Substitutions in a nanobody against a Bacillus four-helix bundle

The starting design was a 113-residue nanobody modelled against the helical surface of a four-helix bundle protein from the Bacillus cereus group, possibly a single domain of that protein. All structures and outcomes here are model predictions, so experiments might show different effects on binding.

Target sequence: MIDVKDPVFISYCESLIDKTYKILPLYEEKNVGLASNIESLVIEVFGLHRVIDKLRLSAEYVTLVSTLKALEIYIKEDVISHREIKREVFKCIGLIKKIREVAMQSGE

Starting nanobody: DVQLQASGGGSVQAGGSLRLSCVASQNLLFLRIGGWYRQVPGSQRERVALIFLDRIKYAGSVEGRFTISRDNAKNSIYLQMNNLKPEDSAVYYCRAWDIRSYWGQGTQVTVSS

Predicted complex (target, then binder):
């Protein structure tokens, strides 16, 4: 079990930000793999609760996973606009940054 | 596995109201995403409403008349259907997600003129 203040976890958050941001160009180019890309990201982020102690207690983490899953569903069901995707992607990025910030501050 | 049980269907006259309920047999993980779909024989299932935390999406044909809601303590989602029209007649299915998708049994809604 990895502690949330582990430097590996903090560095990993940067990778998540990059992956999340790349949803936008995939949507703009109408990439047929977008839904699968988001699905993979959801599985990856959801799986973190099994290796990071107490992560599922974070409201930011719960919201992040749920938002990414909603994006996956909305893309697969074709019920979301470009404006809405941008809003949700930047919301996810903000949540990842907050998770990283809290982890750096907790001193645990 | 999670089981979803849909109920609340029935027959009403146009302009009437019905409230559908969907109860999960156990707490879905901390993801709280659900929805309602409907199907008329010979057609594909149509999305009616989706709910995710503070975000709700409705099909255009039902917006303003239907309201989806969730009660996490009761592991339930609801669909309040007001001002029902004959075109709303269908079998209604609830759906919920964590990593996987789960479907409830259908509940018939019949709206007569």
């Amino acid at each position: 079990m990895i502690d949330v203040k582990d430097p590996v976890f903090i560095s990993y958050c940067e990778s998540l930000i990059d992956k999340t941001y790349k949803i936008l160009p995939l949507y703009e180019e109408k990439n047929v793999g977008l839904a699968s890309n988001i699905e993979s990201l959801v599985i990856e982020v959801f799986g973190l609760h099994r290796v990071i102690d107490k992560l599922r207690l974070s409201a930011e983490y719960v919201t992040l996973v749920s938002t990414l899953k909603a994006l996956e569903i909305y893309i697969k069901e074709d019920v979301i606009s470009h404006r809405e995707i941008k809003r949700e992607v930047f919301k996810c990025i903000g949540l990842i940054k907050k998770i990283r910030e809290v982890a750096m501050q907790s001193g645990e | 596995d999670v089981q979803l049980q849909a109920s609340g269907g029935g027959s009403v006259q146009a302009g009437g109201s019905l409230r559908l309920s969907c109860v999960a047999s156990q707490n879905l993980l901390f993801l709280r995403i659900g929805g309602w779909y409907r199907q008329v024989p010979g057609s594909q299932r149509e999305r009616v409403a989706l709910i995710f935390l503070d975000r709700i999406k409705y099909a255009g044909s039902v917006e303003g008349r239907f309201t989806i809601s969730r009660d996490n303590a009761k592991n339930s989602i609801y669909l309040q259907m007001n001002n029902l029209k004959p075109e709303d007649s269908a079998v209604y299915y609830c759906r919920a997600w964590d990593i996987r998708s789960y479907w409830g049994q259908g509940t018939q809604v019949t709206v007569s003129s």

Residues are numbered sequentially along each chain, without an antibody numbering scheme. The nanobody's CDR1 and CDR3 loops laid hydrophobic side chains along the target from Phe46 to Ile73, while CDR2 touched Ala70 and Tyr74 and paired with charges at Glu84, Glu88 and Lys91. The binder's Tyr37, Arg47 and Arg95 converged on target Glu77. Each mutant was compared with the parent sequence, meaning the best design up to that point.

F52L, in CDR2, was superior by the score. Phe52 had rested on target Ala70, whereas leucine packed against Ile73 and Tyr74, although the binder's Leu50 lost Tyr74. A smaller, branched side chain probably fitted this nonpolar patch more easily. The substitution entered the parent sequence.

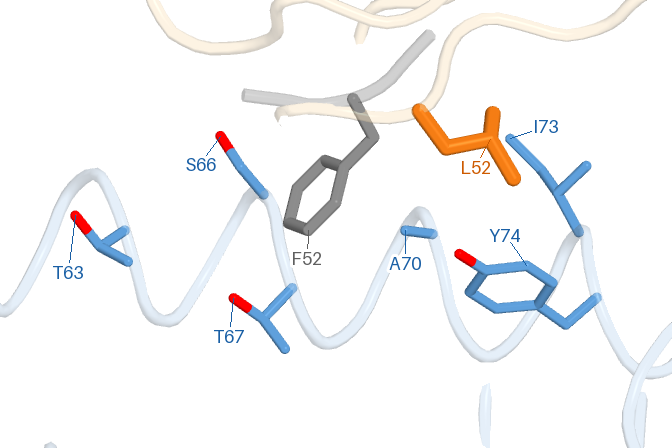
F52L near target Ala70, Ile73 and Tyr74, with the old side chain gray, the new one orange and target residues blue. Each close-up shows one of several predicted models, with close polar atoms joined by dashes; a bond that most other predictions lack is treated as absent in the text.

The mutant I33V/L53P scored far below its parent. In CDR1, valine kept target Ile73 but gave up Lys69 and Ala70, and in CDR2, proline traded Ser66 and Thr67 for Ala70. The binder's Tyr37 also lost its hydrogen bond to Glu77. Proline restricts the backbone and may have disturbed the fit, but the two effects could not be separated.

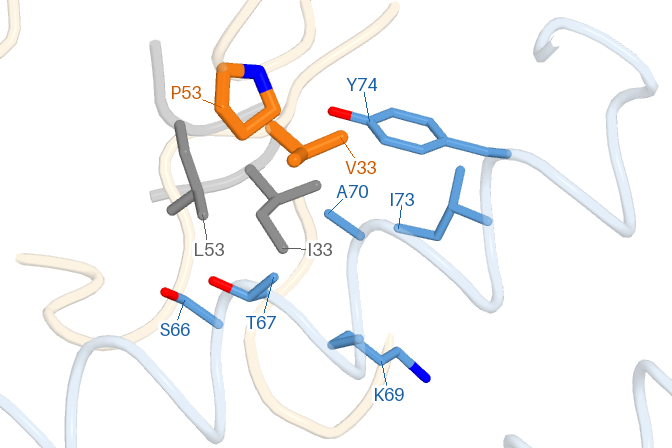
I33V/L53P beside target Ser66, Thr67, Lys69, Ala70 and Ile73.

I33A left the score about level, and the parent was retained. Alanine made no lasting contact where isoleucine had touched target Lys69, Ala70 and Ile73, and the binder's Leu53 and Trp97 lost packing too. Evidently those contacts mattered less than their appearance suggested.

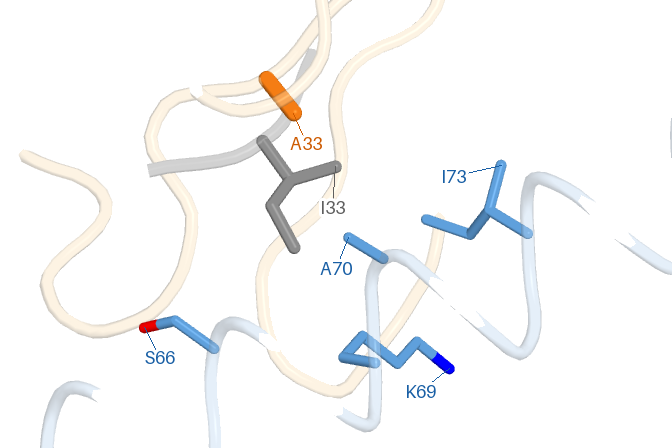
I33A facing target Lys69, Ala70 and Ile73.

With F30L/L52Y, the design was inferior by the score. Leu30 in CDR1 held target Phe46 but released Val62. Tyr52 kept Tyr74, exchanged Ile73 for Thr67 and Ala70, and hydrogen-bonded to Glu88. The new bond may not have repaid the lost hydrophobic packing, though either substitution could have been responsible.

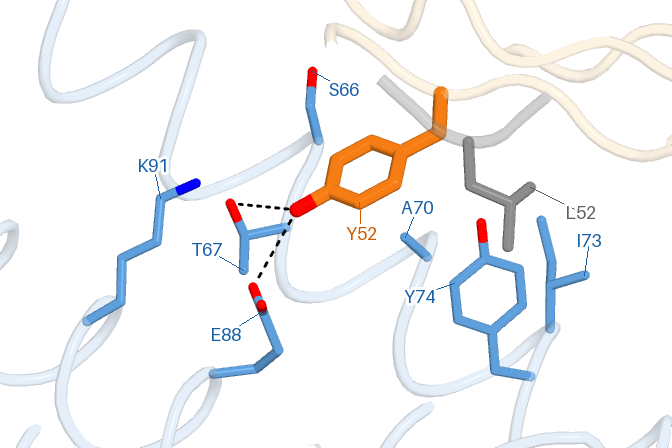
L52Y among target Thr67, Ala70, Ile73, Tyr74 and Glu88.

L53G/R95Y proved far inferior, and the model could not place the nanobody reliably. Glycine removed the side chain that had covered target Ser66 and Thr67, while tyrosine removed the CDR3 charge that had paired with Glu77. Either loss could plausibly have unsettled the complex.

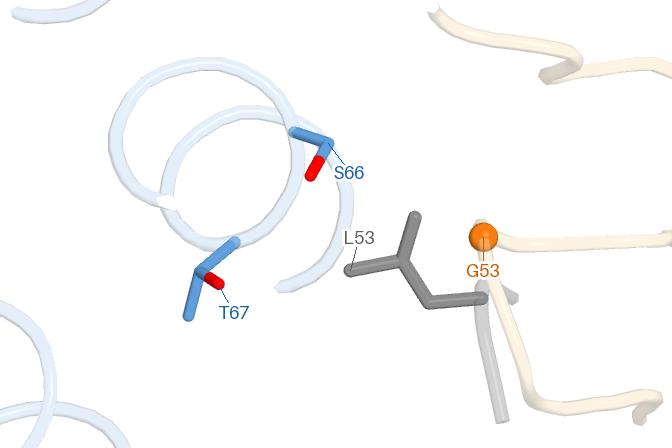
L53G at target Ser66 and Thr67.

The score judged L50K inferior. In CDR2, Leu50 had packed against target Glu77, and lysine formed salt bridges with both Glu77 and Asp78. However, the binder's Lys57 switched from Glu84 to Asp78, and Arg55 lost Glu88. The added charge seems to have rearranged existing pairings without net benefit.

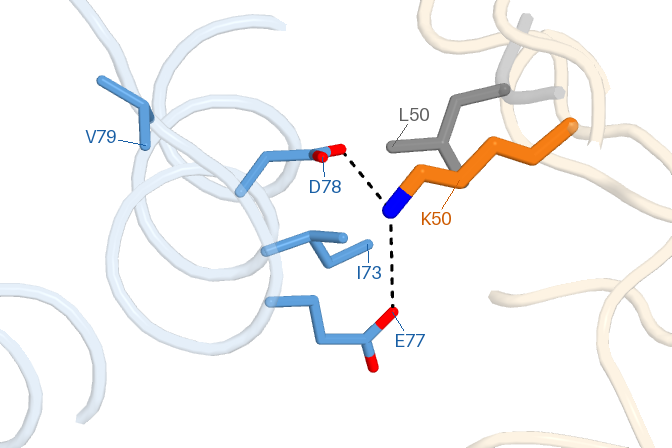
L50K next to target Glu77 and Asp78.

F30W/L53W scored much like the parent sequence and was not adopted. Trp30 reproduced the phenylalanine's contacts with target Phe46, Val62 and Ser66. Trp53 kept Ser66 and swapped Thr67 for Thr63, while the binder's Asp54 gained a salt bridge to Lys91. Both sites apparently had room for extra bulk.

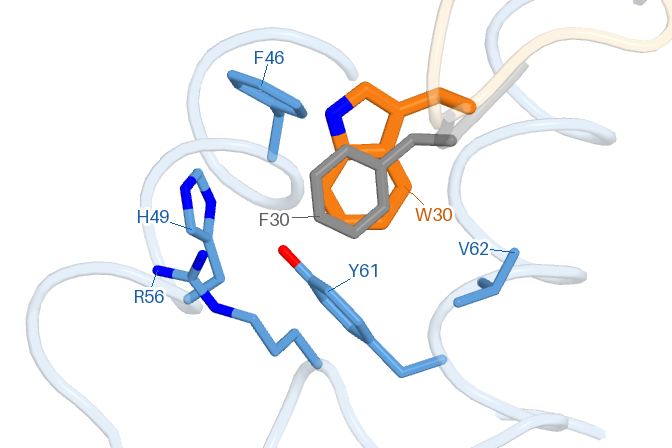
F30W alongside target Phe46 and Val62.

L52K was inferior by a wide margin. Lysine abandoned target Ile73 and Tyr74, touched Ala70, hydrogen-bonded to Thr67 and formed a salt bridge with Glu88, which brought it near the like charge of Lys91. Repulsion, lost hydrophobic packing and the cost of shedding water from a charge probably outweighed the new bonds.

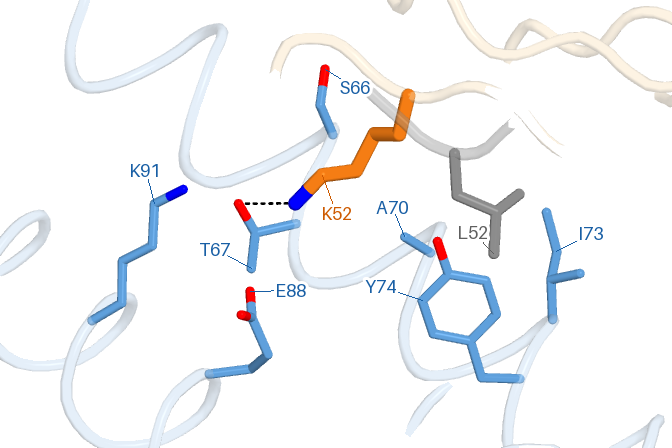
L52K amid target Thr67, Ile73, Tyr74, Glu88 and Lys91.

The CDR2 pair L50Y/K57R also scored far lower, with no dependable binding arrangement predicted. Leu50 had lain against target Glu77, and Lys57 had paired with Glu84. Arginine preserved the charge, but both replacements were larger and may have crowded the interface; without new contacts to inspect, this remained a guess.

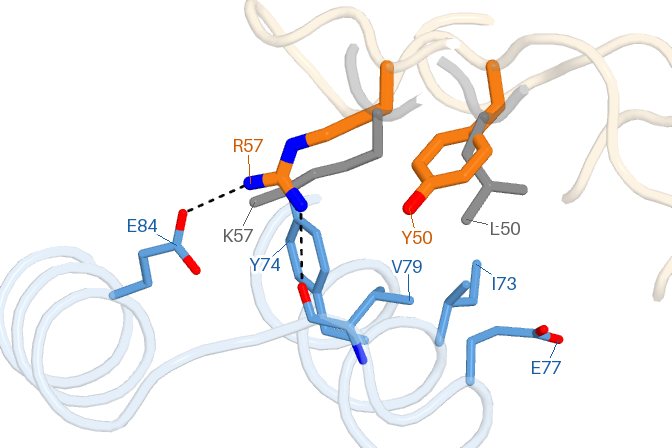
L50Y/K57R near target Tyr74, Glu77 and Glu84.

I33V/I99L was superior by the score and became the parent sequence. Val33 touched only target Ile73, while Leu99 in CDR3 preserved the packing on Phe46 and the backbone hydrogen bond to Lys69. Nearby, the binder's Leu31 and Asp98 gained backbone hydrogen bonds to Ser66 and Lys69, respectively. Together the substitutions may have let the loops settle closer to the helix.

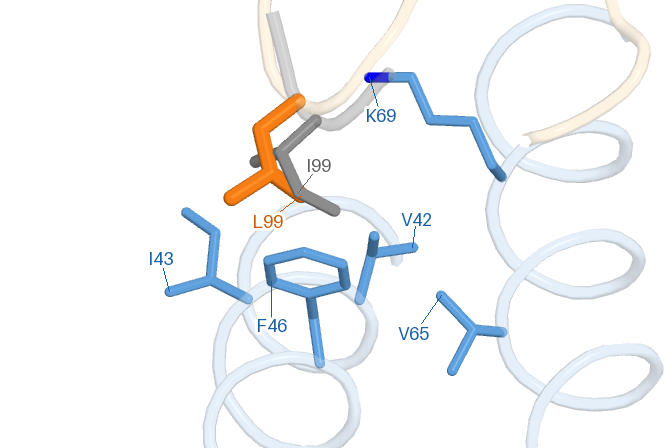
I99L by target Val42, Ile43, Phe46 and Lys69.

For L31F/I56A, the score again rose, and both substitutions were carried forward. Leu31 in CDR1 had packed on target Val65 alone. Phenylalanine also reached Val42, Phe46 and Lys69, keeping the backbone bond to Ser66. Position 56 in CDR2 made no persistent contact in either form. Fuller coverage of the hydrophobic patch was the likelier explanation, although an indirect effect of alanine remained possible.

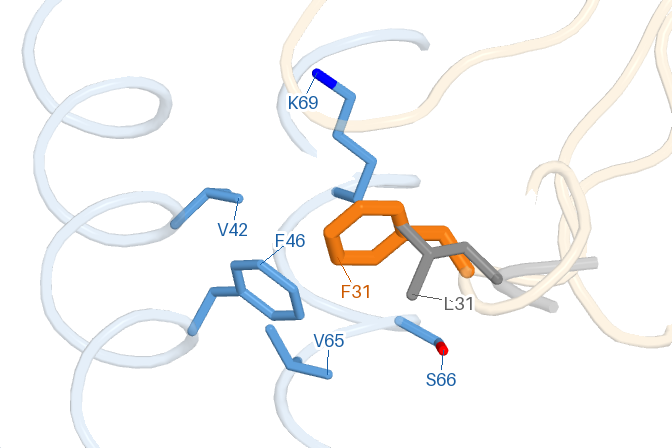
L31F against target Val42, Phe46, Val65, Ser66 and Lys69.

R32L/L53P was neither superior nor inferior, so the parent stayed, but the nanobody shifted on the target. Arg32 in CDR1 had only grazed target Thr63 and Ser66. Leucine packed on Phe46, Val65 and Lys69 and made a backbone hydrogen bond to Ser66, while Pro53 kept Ser66 and traded Thr67 for Val62. The binder's Phe31 lost Phe46 and Val65, suggesting that one hydrophobic residue had simply taken over from another.

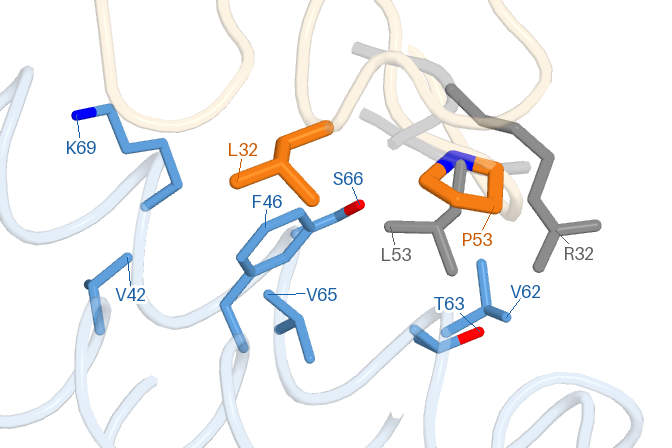
R32L/L53P near target Phe46, Val62, Val65 and Ser66, with the old binder overlaid on the new pose.

L29S/R32L came out far inferior. This time Leu32 merely brushed target Ser66, and the binder's Phe31 lost its backbone bond to that residue. Neither leucine nor serine at position 29 held the target, so the contacts explained little of the drop. Leu29 may have supported the shape of CDR1.

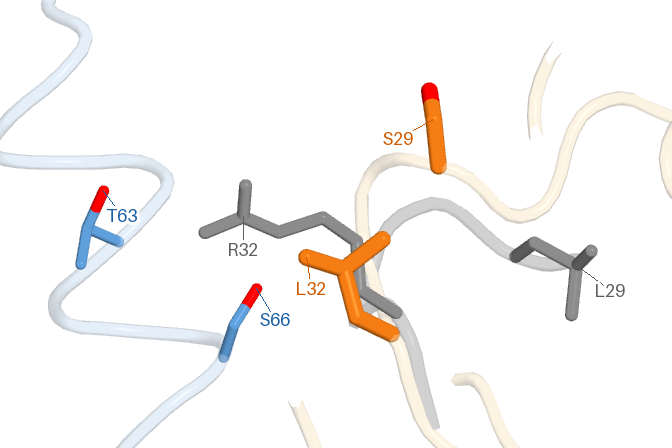
L29S/R32L in the vicinity of target Thr63 and Ser66.

The score placed F31L/R32L far beneath the parent. Leu31 retained none of the phenylalanine's contacts with target Val42, Phe46, Val65, Ser66 and Lys69, and Leu32 packed only on Ser66. Neither leucine covered the hydrophobic patch, which probably accounted for the decline.

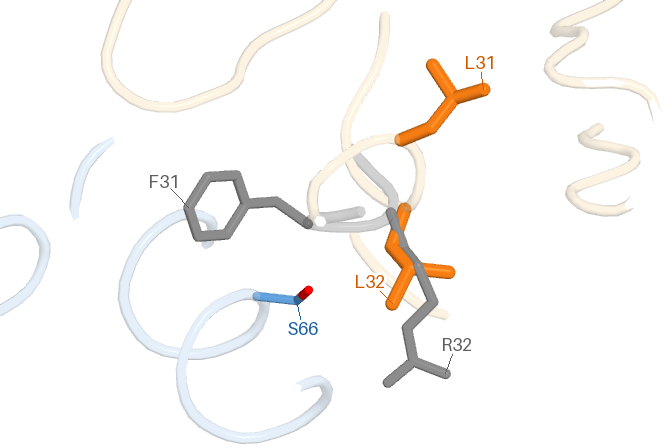
F31L/R32L beside target Ser66, with the old binder superimposed on the new pose.

R32L/G34M/L53P was superior by the score and replaced the parent sequence. The nanobody shifted as it had with R32L/L53P: Leu32 took up target Phe46, Val65 and Lys69, Pro53 lay on Val62 and Ser66, and the binder's Phe30 left the target. Since that double mutant had been neutral, the comparison isolated G34M as the decisive addition in this background. Like the glycine before it, Met34 made no steady target contact, so it may have worked by bracing the base of CDR1 from within.

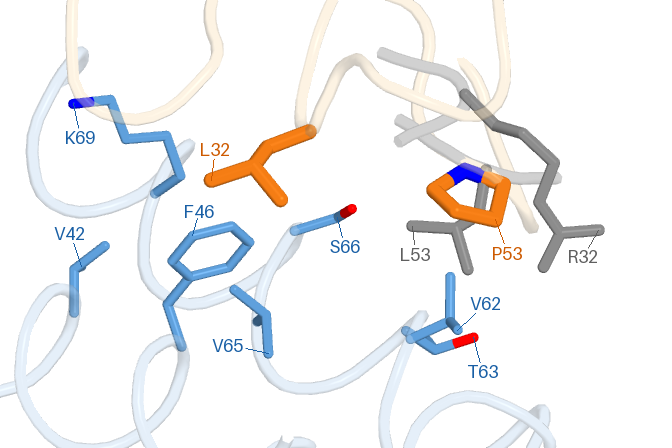
R32L and L53P near target Phe46, Val62, Val65 and Lys69, with the old binder laid over the new pose.

L99F was inferior by the score and was discarded. Leucine had packed on target Ile43 and Phe46. Phenylalanine added Val42, but the backbone hydrogen bond to Lys69 disappeared. The larger ring probably pushed CDR3 out of position.

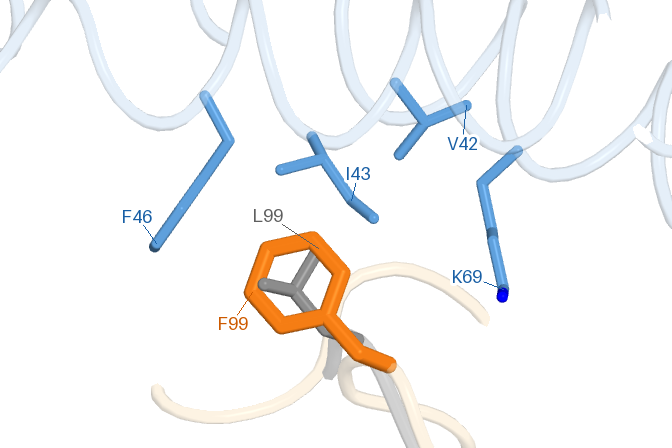
L99F among target Val42, Ile43, Phe46 and Lys69.

The best design overall carried L31F/R32L/I33V/G34M/F52L/L53P/I56A/I99L. It was far superior to the start by the score, and its interface was predicted with confidence.

Final nanobody: DVQLQASGGGSVQAGGSLRLSCVASQNLLFFLVMGWYRQVPGSQRERVALILPDRAKYAGSVEGRFTISRDNAKNSIYLQMNNLKPEDSAVYYCRAWDLRSYWGQGTQVTVSS

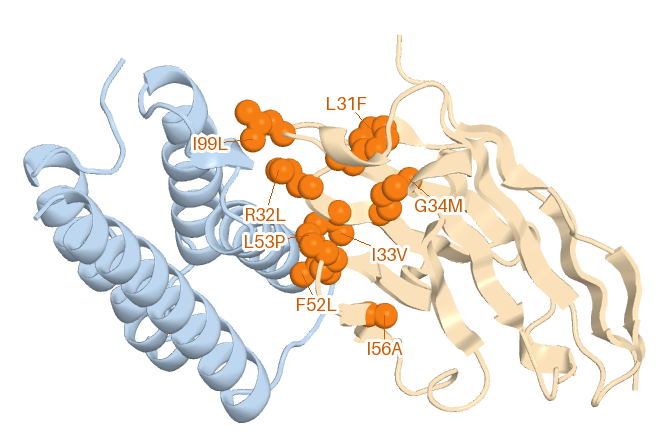
The final complex, with the target pale blue, the binder pale orange and side chains that differ from the start as orange spheres.

For this target, the predictions favored hydrophobic cover over Phe46, Val65 and the hydrocarbon stem of Lys69, supplied by binder Phe31 or, in the shifted pose, by Leu32 accompanied by Met34 and Pro53. They favored leucine over phenylalanine at binder position 99, along with backbone hydrogen bonds to target Ser66 and Lys69. Along target Ala70, Ile73 and Tyr74, the preferred binder residues were nonpolar: Leu50, Leu52, Trp97 and Val33, although position 33 had tolerated alanine. Charged and polar residues suited the adjoining region, where binder Tyr37, Arg47 and Arg95 held target Glu77, Arg55 and Lys57 paired with Glu88, and Asp54 with Lys91. The predictions disfavored lysine at binder positions 50 and 52 despite its new salt bridges, and they disfavored CDR1 changes that left the hydrophobic patch uncovered.